Sequence changes in a minibinder against Pedobacter DinB

The target was damage-inducible protein DinB from an unclassified Pedobacter, possibly a single domain of it.

Target sequence: MTEKEITDYTKVADQYIIAIFNQSTVAQPEAAQLFSHVLNAQHIWGKRMLGLRPLYGVWELHSQEDFNKISEENFKLIYLALSETTSDQVIYYHNSKGIRYENRVDEILLHLFNHSTYHRGQVVTLLKKAGFEPPVTDYIILKRDQLL

Starting binder sequence: QLTEEEALQLKLREVAERYGEDVARRFEALIRNPQAIARLEELYREALRSGDVSALKRFLAEQFGDSVRFANDVQLYNFAAFILDYAQLDDDV

The two are predicted to dock like this:
Amino acid sequence: MTEKEITDYTKVADQYIIAIFNQSTVAQPEAAQLFSHVLNAQHIWGKRMLGLRPLYGVWELHSQEDFNKISEENFKLIYLALSETTSDQVIYYHNSKGIRYENRVDEILLHLFNHSTYHRGQVVTLLKKAGFEPPVTDYIILKRDQLL
Amino acid sequence: QLTEEEALQLKLREVAERYGEDVARRFEALIRNPQAIARLEELYREALRSGDVSALKRFLAEQFGDSVRFANDVQLYNFAAFILDYAQLDDDV
Repeated sequence: MTEKEITDYTKVADQYIIAIFNQSTVAQPEAAQLFSHVLNAQHIWGKRMLGLRPLYGVWELHSQEDFNKISEENFKLIYLALSETTSDQVIYYHNSKGIRYENRVDEILLHLFNHSTYHRGQVVTLLKKAGFEPPVTDYIILKRDQLL
Repeated sequence: QLTEEEALQLKLREVAERYGEDVARRFEALIRNPQAIARLEELYREALRSGDVSALKRFLAEQFGDSVRFANDVQLYNFAAFILDYAQLDDDV
């Protein structure tokens, strides 16, 4: 599985979650905070891979109507980063406390996939409790149905 | 590499530029008070779970007075998160 294929899946799976948030104007702050965190992580790591400064905080809450725009911007950053890097290229960055770290591009992309999948499960659980129908985002089902 | 104090001073400059010197002073006082930070986190998480921001809003008004105003709940949550991201919440991305 290529890094592009993992990125394509994460984008599509997140779009199903965004669609649920767009079904209602009723605020879901706990679910929205967790999904905002997914978007913030994608933004921060996309910026880091490109050597740019992040604009969003780790736990910054976005308005639900902005989720689609932010997701589109994030994946533009990530696809650009994929085109400008190699899988084994080391990315240097600083955390919010100014401590320096490093990770390879392939480690970062695995983390983004894993991080989105983990929190997407939490978000779906909260949205289901609020009365929304959970989407089918299983990789193999989306692949089998030619939705990837 | 930045020391913890150097990181705080950079953060206080950011706060002052964004919100003004009075907010920066109050931000520093709050960051240096672990009991107040723990209370802020508790109120922040309760507001997210319940959807009721009343107690969180009162706490922030007590800490910052008229120096901050919130047009909506998103701004309120983000001000709390802005403080907690620096003080206590995981740098988990």

All structures and binding effects described here were computed rather than measured.

Round 1 tested Y77R in binder helix 5, where the tyrosine lay against target P29 and L61. The change was predicted to destabilize the complex greatly. The binder could no longer be placed reliably, perhaps because a charged side chain suited this nonpolar patch poorly.

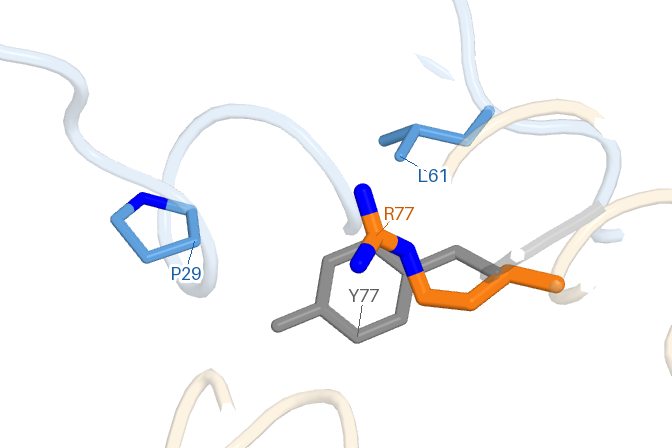
Y77R beside target P29 and L61, with the old side chain gray, the new one orange and target residues blue. In every panel, a dashed line is a polar contact in that particular model; the description keeps to bonds found in a majority of the models.

Round 2 made D91T/D92Y in the binder's tail, where both aspartates grazed target V58 and D91 also grazed S96. With the pair in place, predicted binding was weaker than for the baseline. T91 had no steady contact, while the Y92 backbone hydrogen-bonded to target H37. Losing either negative charge may have mattered.

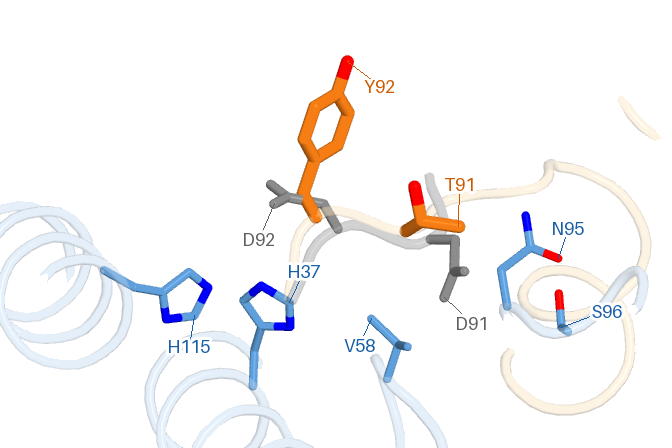
D91T/D92Y with target H37, V58, N95, S96 and H115.

Round 3 considered L2M, at a binder loop residue with no persistent target contact. Relative to the baseline, modelled affinity was neither raised nor lowered. M2 only brushed target G98, probably too lightly to matter, and was not kept.

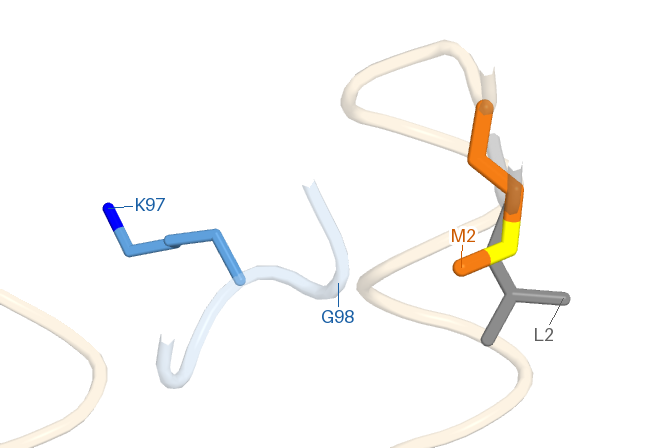
L2M near target K97 and G98.

Round 4 introduced L48R/R49I in binder helix 3. L48 had rested on target P29 and Q33, and R49 had skimmed E30. The predicted outcome was a severely destabilized complex. No reliable binding geometry emerged. A charge replacing the leucine's nonpolar contact was a plausible cause, although R49I could have contributed.

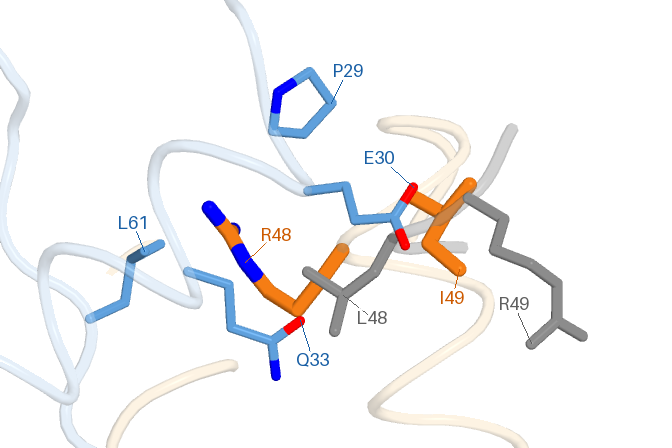
L48R/R49I with target P29, E30, Q33 and L61.

Round 5 combined Q1W/D92M/V93E. Binder Q1 had contacted target I99, D92 had grazed V58, and V93 had nestled among A41, I44, W45 and V58. With these changes, computed binding was weaker than for the baseline. W1 lost the I99 contact, while M92 met target W59 and bonded through its backbone to H37. E93 formed a salt bridge with target R48 but gave up the valine's hydrophobic packing, possibly the costliest loss.

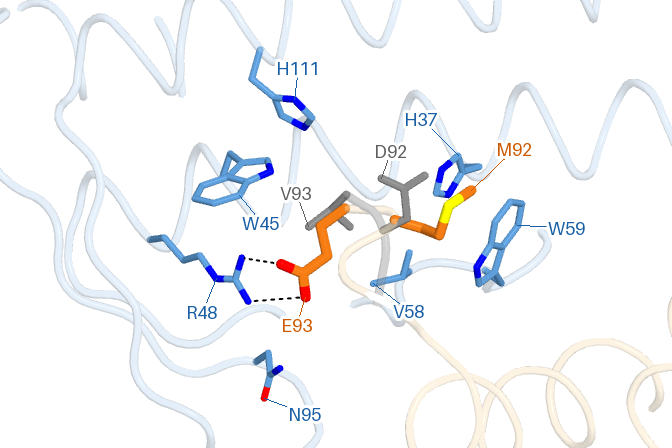
D92M/V93E with target H37, W45, R48, V58, W59 and H111.

Round 6 examined N78F in binder helix 5, where the asparagine touched target L61 and hydrogen-bonded to its backbone. Predicted affinity was lowered relative to the baseline. F78 lay against target L61 and H62 but could not make the hydrogen bond, which the added packing apparently did not replace.

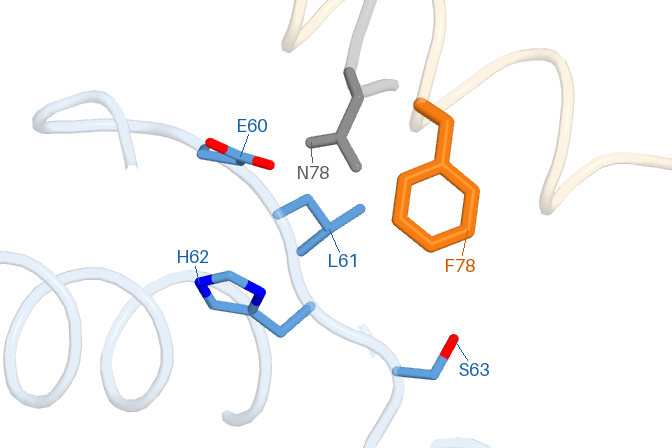
N78F beside target E60, L61, H62 and S63.

Round 7 made L48F, at the binder leucine resting on target P29 and Q33. The change left the complex's predicted stability about the same and was not retained. F48 kept both contacts and reached target L61, a gain perhaps offset as binder Y77 and D85 lost packing against P29 and W59, respectively.

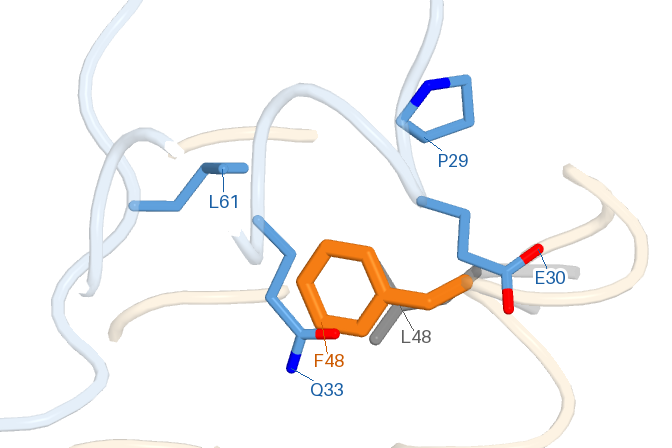
L48F with target P29, E30, Q33 and L61.

Round 8 tested Y44R in binder helix 3, where the tyrosine hydrogen-bonded to target Q33. With Y44R in place, predicted binding was stronger, and this design became the baseline. R44 kept the Q33 bond and added one to the backbone of target W59. Arginine's reach and multiple donor groups probably let it bridge the two sites.

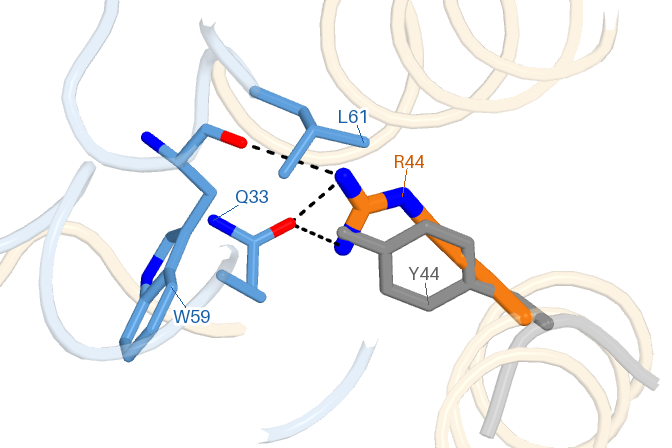
Y44R near target Q33, W59 and L61.

Round 9 considered Y86N in binder helix 5, where the tyrosine's backbone hydrogen-bonded to target K97. Relative to the new baseline, modelled affinity was sharply lowered. N86 held no steady contact, and bonds from binder D85 to target V58 and from V93 to W45 also disappeared. The aromatic ring may have helped position this end of the binder.

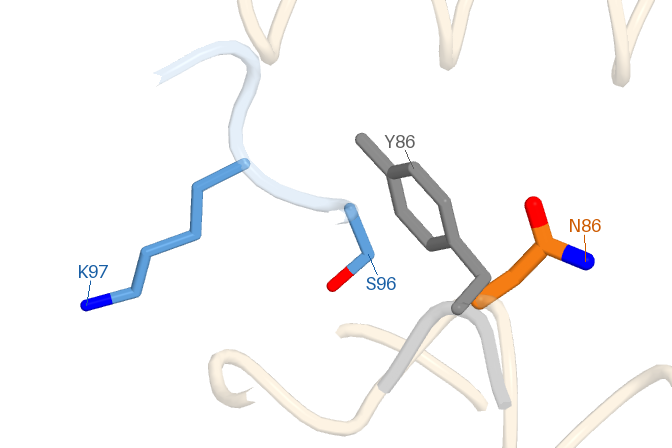
Y86N beside target S96 and K97.

Round 10 introduced L2P/E41A/K57R. Binder L2 now lightly touched target K97 and G98, whereas E41 in helix 3 and K57 in helix 4 had no stable target contacts. The set was predicted to stabilize the complex and was carried forward. Only P2 engaged the target, settling against G98. Proline may have stiffened the N-terminal loop, but its contribution was not isolated.

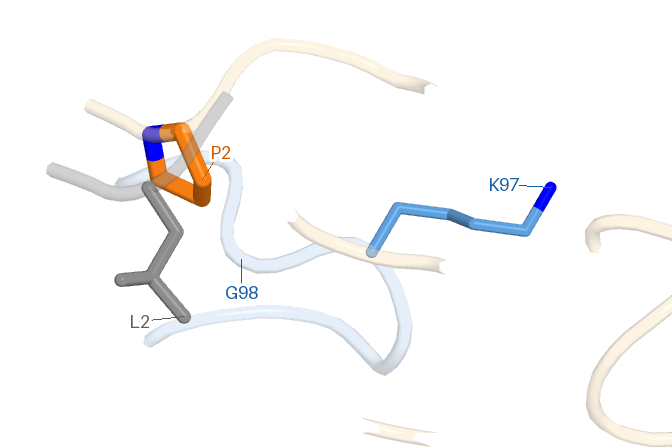
L2P near target K97 and G98.

Round 11 made R45K/V74L. Binder R45 in helix 3 had no lasting target contact, and V74 in helix 5 just reached target L61 and S63. With both changes, computed binding was stronger than for the baseline, and both were kept. K45 made no steady contact, while L74 pressed against L61. The longer hydrophobic side chain plausibly fitted better, although tail contacts also shifted and R45K may have helped.

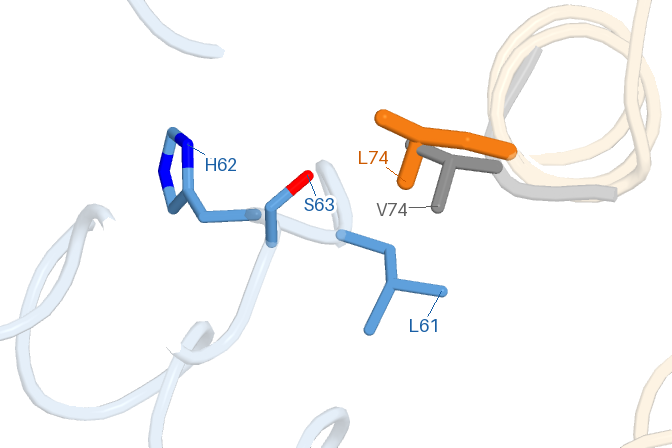
V74L with target L61, H62 and S63.

Round 12 examined R44L, at the binder arginine bridging target Q33 and the W59 backbone. Predicted affinity fell far below that of the baseline. L44 merely brushed Q33, and its side chain could form neither hydrogen bond, suggesting that this position depended on polar interactions.

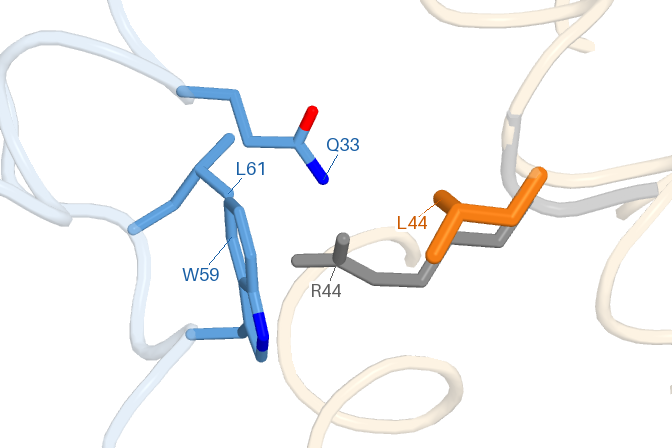
R44L near target Q33, W59 and L61.

Round 13 tested R49N/D90M. Binder R49 now lay against target E30, and D90 in the tail grazed V58. The pair was predicted to destabilize the complex. M90 gained packing against target V58 and W59, but N49 scarcely reached E30. Removing a positive charge beside that glutamate may have outweighed the new contacts, though the two changes were not tested separately.

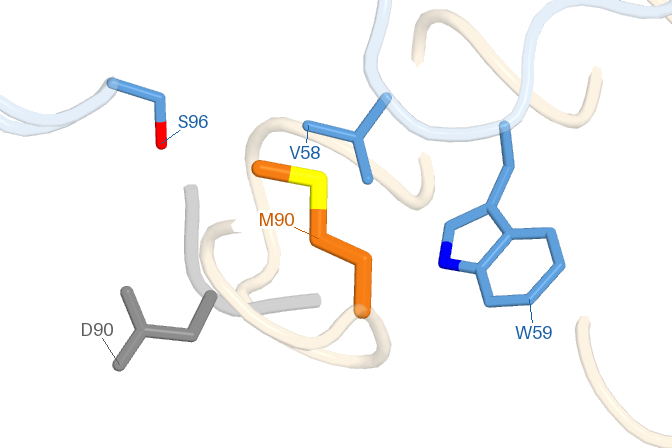
D90M with target V58, W59 and S96, the old binder overlaid on the new pose.

Round 14 combined R44E/R49P/D91S. Binder R44 had bonded to target Q33 and W59, R49 had contacted E30, and D91 had touched N95 and formed a salt bridge with target R48. With all three in place, modelled binding was much weaker than for the baseline. E44 had no steady contact, P49 skimmed E30, and S91 only grazed V58 and W59. Lost hydrogen bonds, the broken salt bridge and a proline in helix 3 could each have contributed.

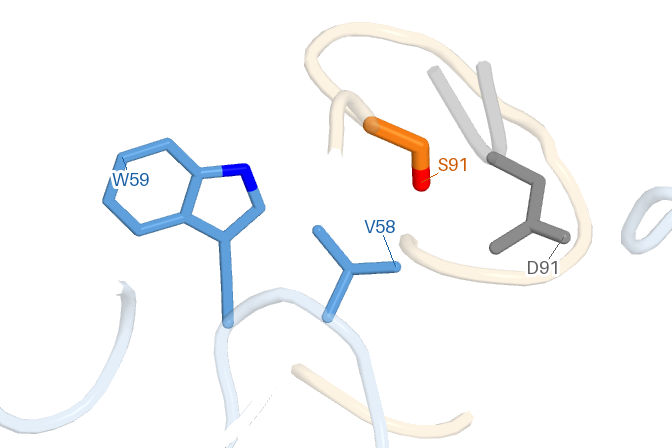
D91S with target V58 and W59, the old binder overlaid on the new pose.

Round 15 considered L89M, at a binder tail residue that by then had no steady target contact. Predicted affinity was essentially unchanged from the baseline, and the change was not kept. M89 met target N95 and K97 while binder D91 lost its packing against N95, so the tail seemed to trade one set of contacts for another.

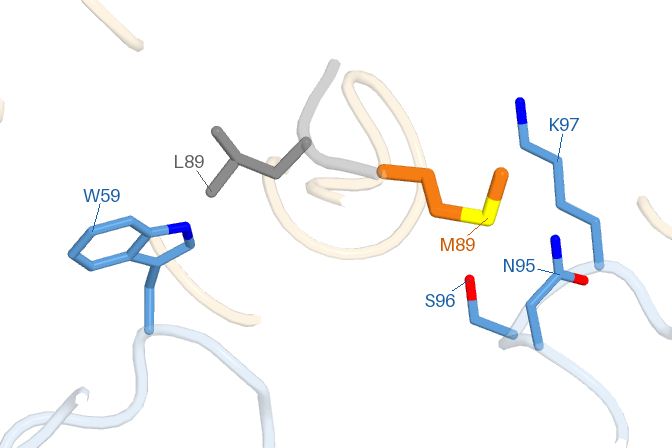
L89M with target W59, N95, S96 and K97.

The best design carried L2P/E41A/Y44R/R45K/K57R/V74L. It was predicted to bind far better than the starting design, and its interface was modelled with confidence.

Final binder sequence: QPTEEEALQLKLREVAERYGEDVARRFEALIRNPQAIARLAELRKEALRSGDVSALRRFLAEQFGDSVRFANDLQLYNFAAFILDYAQLDDDV

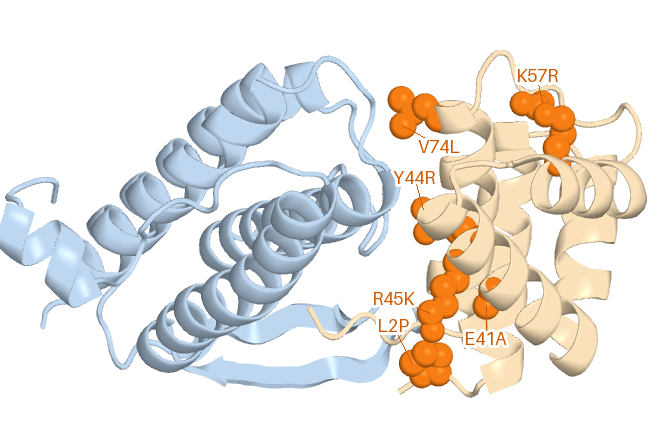
The final complex, with the target pale blue, the binder pale orange and the changed side chains as orange spheres.

Overall, the predictions favored a binder that combined nonpolar packing around target P29 and L61 with hydrogen bonds to Q33 and the backbone of V58, W59 and L61. On the binder, the packing came from Y77, leucine or phenylalanine at 48, and leucine at 74. The hydrogen bonds came from N78, D85 and a long donor side chain at 44, where arginine was the best residue tried. The predictions also favored keeping binder Y86 beside target K97. Less certainly, because the evidence came from combined changes, they favored P2 against target G98, R49 beside E30, D91 paired with target R48, and V93 in the hydrophobic pocket around target W45. They argued against arginine at 77, leucine at 44, phenylalanine at 78, asparagine at 86 and, more tentatively, charges at 48 or 93 and glutamate at 44. Extra nonpolar contact brought no predicted benefit when it came at the cost of the hydrogen bond from N78.